# Reading the interface between a minibinder and LeuA

The starting design is an 80-residue minibinder that lays its helix against a mostly helical face of its target, with strands and a loop adding contacts alongside. The target is a bacterial protein containing the allosteric (dimerisation) domain of 2-isopropylmalate synthase, LeuA.

Target sequence: MEASGGGPVDASFQAIEKAINSGSHLLLYSVNNITSGTDAQGEVTVRLEKDGLIVNGQGADTDIVIASAMAYINALNKLMTSMERQHPQV

Starting design: SEEDEVYELVVPTPNGEVVIRFRPSENVIEIKGGGAGPFAYAFLAYAPDDRDPEEVKEKLRRLKEMLEEVVENIEEARRR

A model of the two together, with the target as the first chain:
Amino acid sequence: MEASGGGPVDASFQAIEKAINSGSHLLLYSVNNITSGTDAQGEVTVRLEKDGLIVNGQGADTDIVIASAMAYINALNKLMTSMERQHPQV
Amino acid sequence: SEEDEVYELVVPTPNGEVVIRFRPSENVIEIKGGGAGPFAYAFLAYAPDDRDPEEVKEKLRRLKEMLEEVVENIEEARRR
Repeated sequence: MEASGGGPVDASFQAIEKAINSGSHLLLYSVNNITSGTDAQGEVTVRLEKDGLIVNGQGADTDIVIASAMAYINALNKLMTSMERQHPQV
Repeated sequence: SEEDEVYELVVPTPNGEVVIRFRPSENVIEIKGGGAGPFAYAFLAYAPDDRDPEEVKEKLRRLKEMLEEVVENIEEARRR
């Protein structure tokens, strides 16, 4: 019911991809609320795929858009690093 | 007042830039990509006055650092 995904988050991902042109595409966007009474936070997992490589990124924040952006950028970093390790140039 | 603080971070990329903008008085975060495009994201009032604007700025600096890392990795891959 509450917009835990979609609209603003999707637009944020599109804006970032336009600038970096990573060639990745989104496989999974998942939000898990972690409310234990001390900090109410959303934990976001983003799964990206490019050329058969699949990575997960994670972010957590009380603001779901910030958490989502962190997760997406974290996944992008892992994707770039994984391509180096899994596919070293020669 | 017509002028509020605007906290803005810019990350240059090979295909343009990402601009992260925050107006503490309105609790609005915008992220734009691909230059001067209209893809700004208006997001979010935090719960009324229970967030420290300085905490938001620190989180946005972290986002900038993470994005800079991605850009560096892409540029390194292109040099090889």

All structures and binding outcomes here are computed predictions, and none has been measured.

Along the binder's helix, Lys59 forms a salt bridge with target Asp61, while Leu63, Met66, Leu67, Val70 and Ile74 cover a largely nonpolar surface that includes target Met70, Ile73, Leu76 and Met80. Binder Glu69 and Asn73 hydrogen-bond to target Asn77. Elsewhere, binder Thr13 and Asn15 hold the target backbone around Ala19, and binder Phe43 rests on target Val65. This design begins as the current lead.

## Val18Ser

Problem: Val18, on the binder's second strand, only grazes target Ile16 and Ala19. Does serine serve as well?

Solution: The modelled interface deteriorates, and valine stays. The mutant has no reliable placement on the target. Valine favors strands and may support the binder's own packing in a way that small, polar serine cannot.

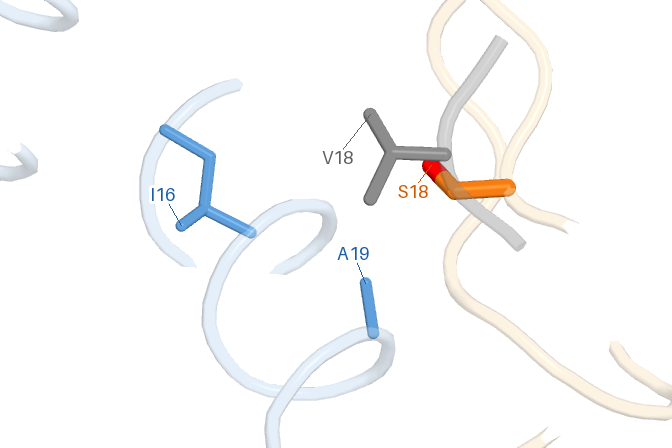
Val18Ser is shown with the old side chain in gray, the new one in orange, and target Ile16 and Ala19 in blue. Dashes in these pictures mark polar contacts in a single prediction; a bond that most other predictions lack is treated as absent in the text.

## Pro48Ser

Problem: Pro48 sits in a binder loop and has no consistent contact with the target. What happens when it becomes serine?

Solution: The mutation is predicted to be harmful and is dropped. The binding arrangement becomes uncertain. Contacts do not explain this, but proline restricts the backbone and may keep the loop in shape.

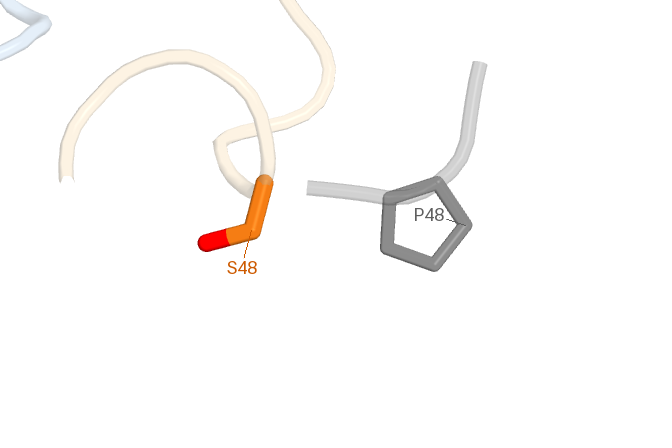
Pro48Ser is laid onto the earlier design's pose, with no target residue near enough to draw.

## Glu69Asn

Problem: Glu69, on the binder's helix, lies against target Asn77 and hydrogen-bonds to it. How does the shorter asparagine fare?

Solution: The swap is predicted to be harmless but brings no gain, so the current lead stands. Asn69 hardly reaches target Asn77, which suggests that this hydrogen bond contributes little.

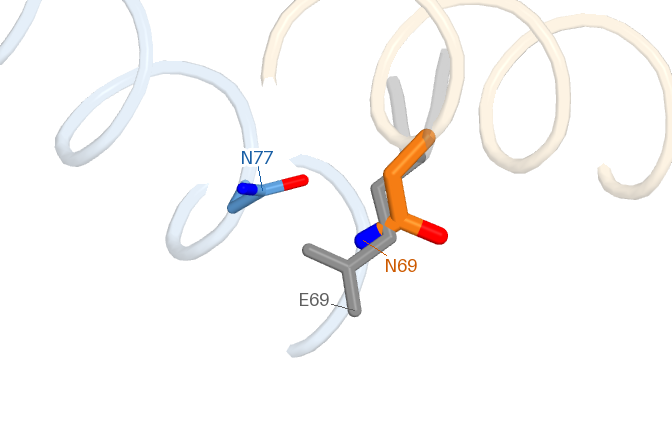
Glu69Asn appears beside target Asn77.

## Met66Thr and Val70Gln

Problem: On the binder's helix, Met66 covers target Met70 and Ile73, and Val70 meets target Leu76 and Asn77. What if they become threonine and glutamine?

Solution: The modelled interface deteriorates, and neither mutation is kept. No dependable pose emerges. Both replacements bring polar groups to a mostly nonpolar surface, a plausible cause, though their effects cannot be separated.

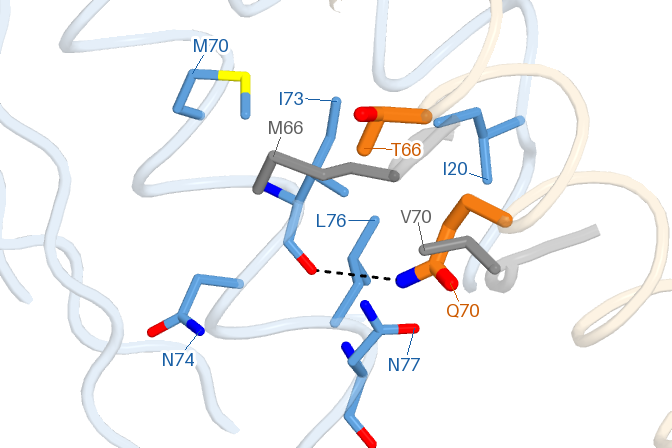
Met66Thr and Val70Gln are shown with target Ile20, Met70, Ile73, Asn74, Leu76 and Asn77.

## Gly34Arg

Problem: Gly34, on the binder's third strand, brushes target Ala15, Lys18 and Ala19. What does a long, charged arginine do here?

Solution: It is predicted to be helpful, and this mutant becomes the current lead. Arg34 makes no lasting target contact, but the binder shifts. Its Thr13 and Pro14 now meet target Ile20, and its Asn15 bonds to the backbone of target Lys18. Binder Glu76 moves away from the like-charged target Glu84, while some favorable helix contacts are lost. The benefit probably comes from this repositioning.

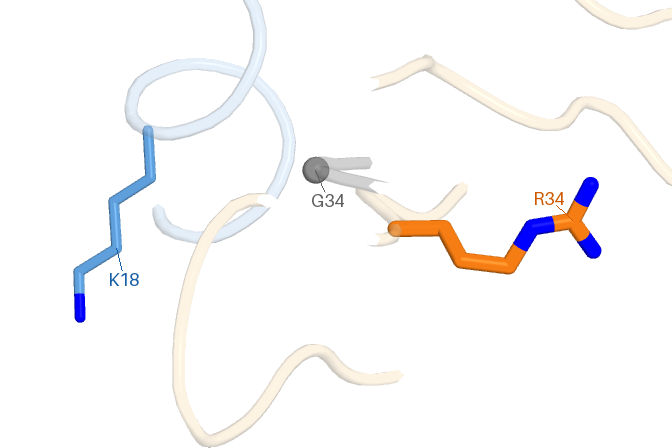
Gly34Arg is drawn with target Lys18.

## Lys59Ile and Leu63His

Problem: On the binder's helix, Lys59 pairs with target Asp61 and touches target Ile66, while Leu63 sits on target Ala69, Met70 and Ile73. Can isoleucine and histidine take their places?

Solution: The modelled interface deteriorates sharply, and the pair is rejected. The binder can no longer be placed with confidence. Isoleucine cannot form the salt bridge, and histidine adds polarity to a hydrophobic patch, so either could be responsible.

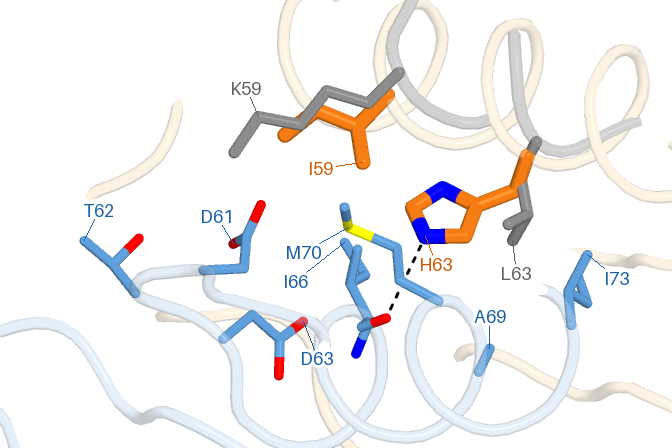
Lys59Ile and Leu63His appear among target residues including Asp61, Ile66, Ala69, Met70 and Ile73.

## Val70Asn and Ile74Met

Problem: Further along the binder's helix, Val70 touches target Leu76 and Asn77, and Ile74 touches target Ser22 and Met80. How do asparagine and methionine compare?

Solution: Together they are predicted to be very harmful, leaving the current lead in place. The mutant's pose is unresolved. As with glutamine earlier, a polar amide may be ill suited to binder position 70, but neither is tested alone, and the flexible methionine may also matter.

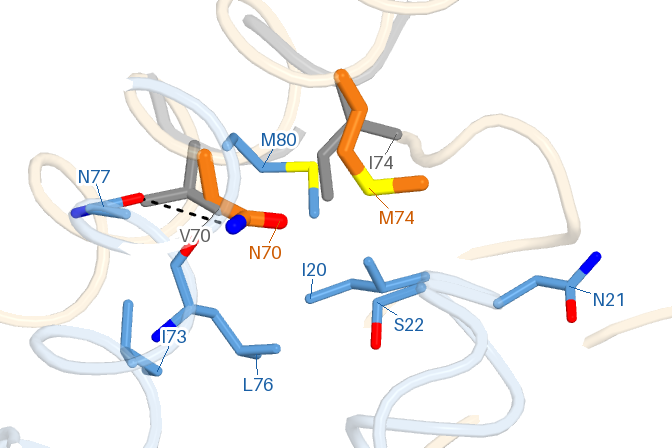
Val70Asn and Ile74Met are shown with target residues including Ser22, Leu76, Asn77 and Met80.

## Arg51His and Asn73Pro

Problem: Binder Arg51 forms a salt bridge from a loop to target Asp63, and binder Asn73, on the helix, now only skims target Asn77 and Met80. What follows from histidine and proline?

Solution: The modelled interface deteriorates severely, so both are discarded. No convincing complex is predicted. Proline may disrupt the helix, and the shorter, mostly neutral histidine probably gives up the salt bridge.

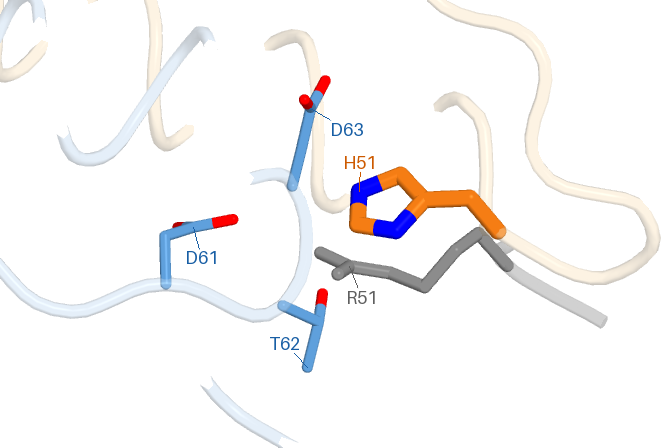
Arg51His is drawn with target Asp61, Thr62 and Asp63.

## Phe43Tyr

Problem: Phe43, on the binder's fourth strand, rests against target Val9, Ser12 and Val65. Does tyrosine's extra hydroxyl make a difference?

Solution: It is predicted to be harmful and is not adopted. Tyr43 has no stable target contact, and binder Leu44 replaces binder Ala45 against target Val65. The hydroxyl may be hard to accommodate where the ring sits in this pose.

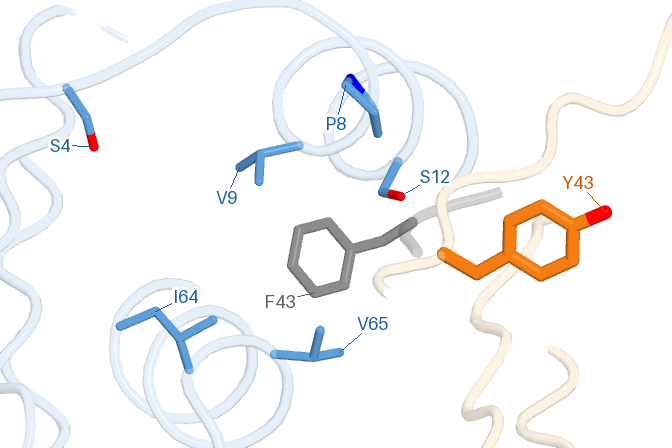
Phe43Tyr appears with target Ser4, Pro8, Val9, Ser12, Ile64 and Val65.

## Pro14Asp

Problem: Pro14, in a binder loop, leans on target Ile20. What is the effect of aspartate?

Solution: The modelled interface improves, and Asp14 is carried forward. It has no regular target partner, and the loop loses some contacts. However, binder Val71 gains target Ile20, binder Phe43 gains target Ser68, and binder Lys59 hydrogen-bonds to target Thr62. The altered loop may let other regions settle more favorably.

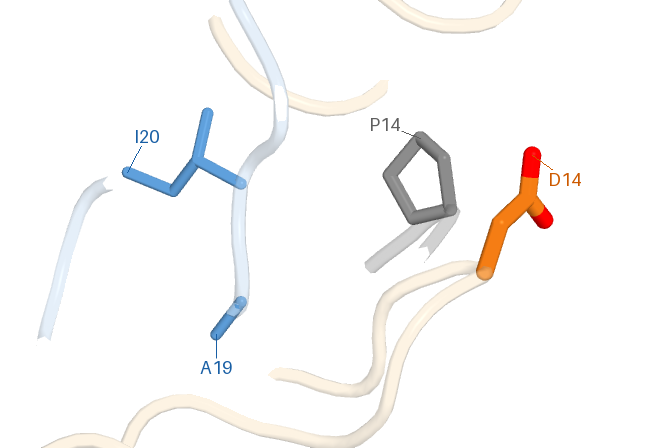
Pro14Asp is shown near target Ala19 and Ile20.

## Ala40Asp and Phe43Asp

Problem: Binder Ala40 lies in a loop without a regular target partner, while binder Phe43 touches target Val65 and Ser68. What if both become aspartate?

Solution: The pair is predicted to be helpful and joins the current lead. Asp40 forms a salt bridge with target Lys18, while Asp43 just grazes target Ala11. The pose shifts, bringing binder Ala42 onto target Gln14 and binder Leu44 onto target Pro8 and Ala11, as binder Ile29 leaves target Asp63 and Val65. The charge pair and new packing may offset the loss of the ring, compensation that the tyrosine mutant apparently lacks. Neither mutation can be credited alone.

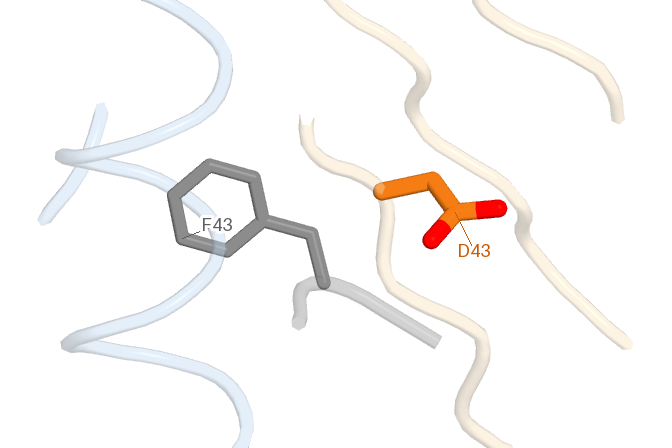
Phe43Asp is shown with the old binder laid onto the new pose and no target residue close enough to draw.

## Asn15Gly and Glu17Val

Problem: The binder's loop residue Asn15 bonds to the backbone of target Lys18, and its strand residue Glu17 lightly touches target Ala19. What do glycine and valine change?

Solution: The modelled interface holds about level, and the current lead is retained. Gly15 loses the hydrogen bond, Val17 remains marginal, and binder Asp40 loses its salt bridge. The contacts do not explain why these losses cost so little.

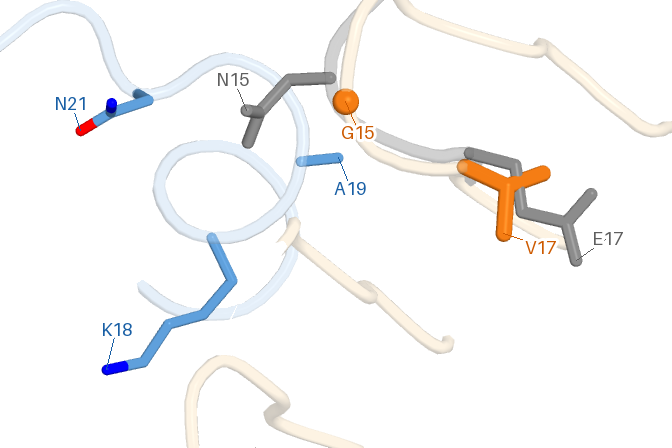
Asn15Gly and Glu17Val appear with target Lys18, Ala19 and Asn21.

## Ile31Lys

Problem: Ile31, on the binder's third strand, makes glancing contact with target Ala15. How does lysine fare there?

Solution: Lysine is predicted to be very harmful, so isoleucine remains. The mutant finds no well-defined pose. So slight a contact hardly accounts for this, and the charge may instead disturb hydrophobic packing within the binder.

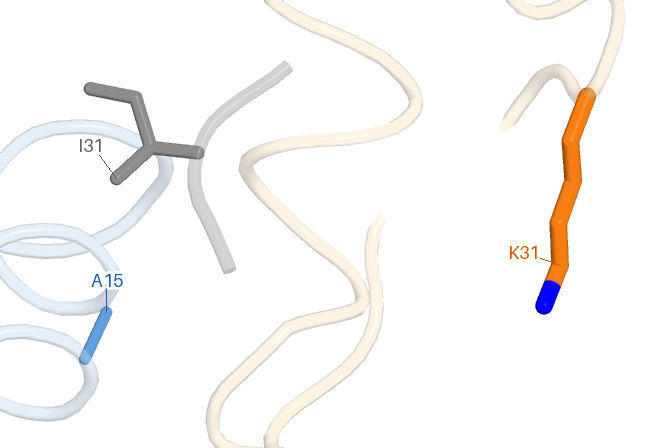
Ile31Lys is laid onto the earlier design's pose beside target Ala15.

## Phe39Tyr and Val70Ala

Problem: Binder Phe39, in a loop, has no persistent target contact, and binder Val70 now lies against target Ile73 and Asn77. What comes of tyrosine and alanine?

Solution: The modelled interface improves, and both are kept. Tyr39 still has no regular partner, Ala70 retains target Asn77, and binder Arg80 reaches target Glu84. Unlike the amides tried at binder position 70, alanine is small and nonpolar, and it may let the helix seat better. A contribution from Tyr39 cannot be excluded.

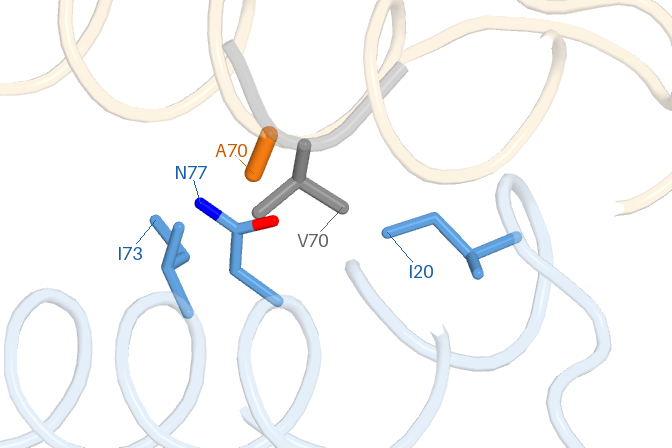
Val70Ala is drawn with target Ile20, Ile73 and Asn77.

## Tyr41Leu

Problem: Tyr41, on the binder's fourth strand, scarcely reaches target Lys18. Is leucine an equivalent?

Solution: The change is predicted to be harmful and is set aside. Leu41 makes no sustained target contact. With so little altered at the interface, the reason is unclear, though the ring may help support the strand.

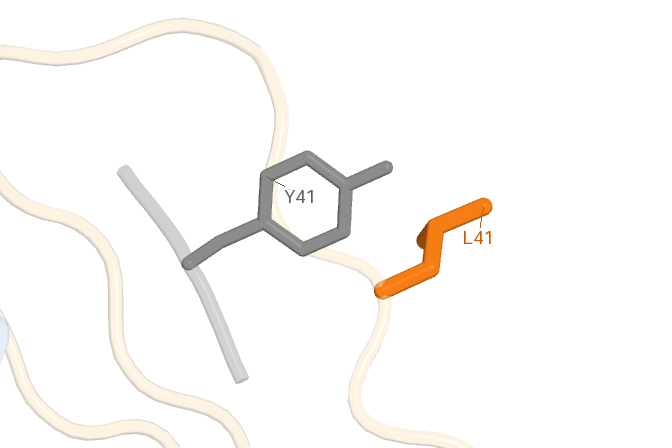
Tyr41Leu is shown with the old binder laid onto the new pose and no target residue within drawing range.

## Leu44Tyr

Problem: On the same strand, binder Leu44 nestles against target Pro8, Ala11 and Ser12. What does the larger tyrosine do?

Solution: The modelled interface deteriorates greatly, and leucine stays. Tyr44 touches target Gly7, Pro8 and Ala11 but no longer Ser12, and binder Arg80 loses its packing against target Glu84. The ring may be too bulky to sit here without nudging the whole binder.

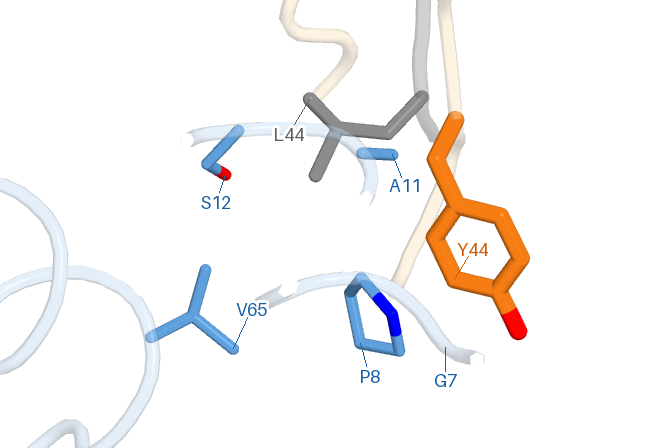
Leu44Tyr appears with target Gly7, Pro8, Ala11, Ser12 and Val65.

## Gly35Arg

Problem: Gly35, in a binder loop, is in faint contact with target Lys18. What happens with arginine here?

Solution: It is predicted to be very harmful, and the current lead is unchanged. Arg35 lies against target Lys18 and bonds to its backbone, while binder Asn15 loses its own bond there. That loss is tolerated in the Asn15Gly mutant, so neighboring positive charges or the loss of glycine's backbone freedom are likelier causes.

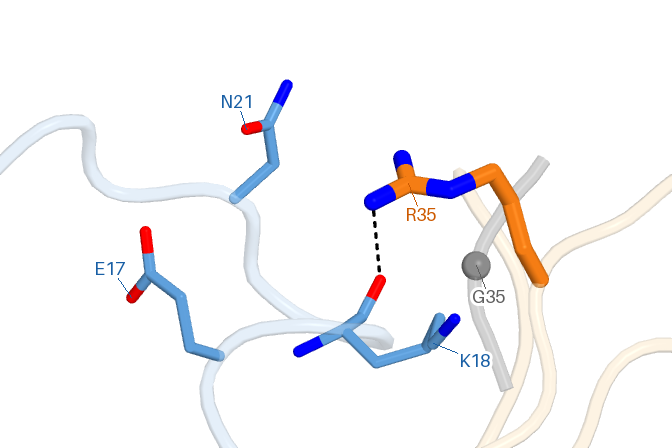
Gly35Arg is shown with target Glu17, Lys18 and Asn21.

## What this target wants from a binder

The best design carries Pro14Asp, Gly34Arg, Phe39Tyr, Ala40Asp, Phe43Asp and Val70Ala. Its interface is confidently modelled and is predicted to be far better than that of the start.

Final design: SEEDEVYELVVPTDNGEVVIRFRPSENVIEIKGRGAGPYDYADLAYAPDDRDPEEVKEKLRRLKEMLEEAVENIEEARRR

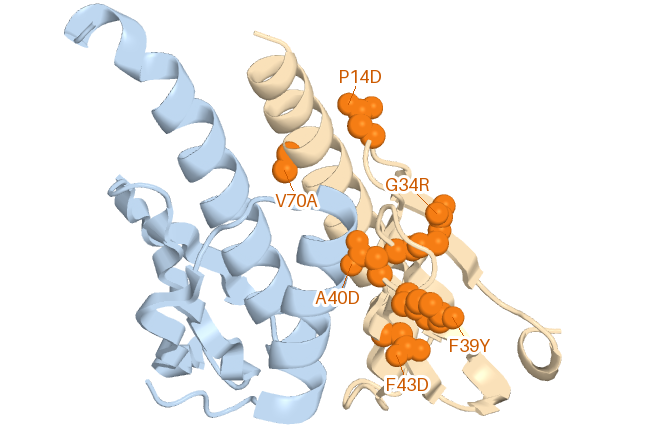
The final complex shows the target in pale blue and the binder in pale orange, with side chains that differ from the start as orange spheres.

The predictions favor a binder helix with a nonpolar face. Leu63, Met66, Leu67, Val71 and Ile74 cover the target surface around Ile20, Ala69, Met70, Ile73, Leu76 and Met80, with a small nonpolar residue at binder position 70. Complementary charges border this patch: binder Lys59, Asp40 and Arg80 pair with target Asp61, Lys18 and Glu84, respectively, although the Asp40 bridge appears dispensable in one mutant.

On the binder's fourth strand, the predictions favor leucine at position 44 against target Pro8, Ala11 and Ser12, while binder Tyr46 supplies both packing and a hydrogen bond to target Asp63. The binder's polar Thr13, Asn15 and Arg78 hold the target backbone from Lys18 to Asn21.

The predictions argue against polar substitutions on the helix's nonpolar face, proline within that helix, tyrosine at binder position 44 and arginine at 35. They also favor keeping binder Val18, Ile31, Tyr41 and Pro48, which have little or no contact with the target but may maintain the shape that fits it.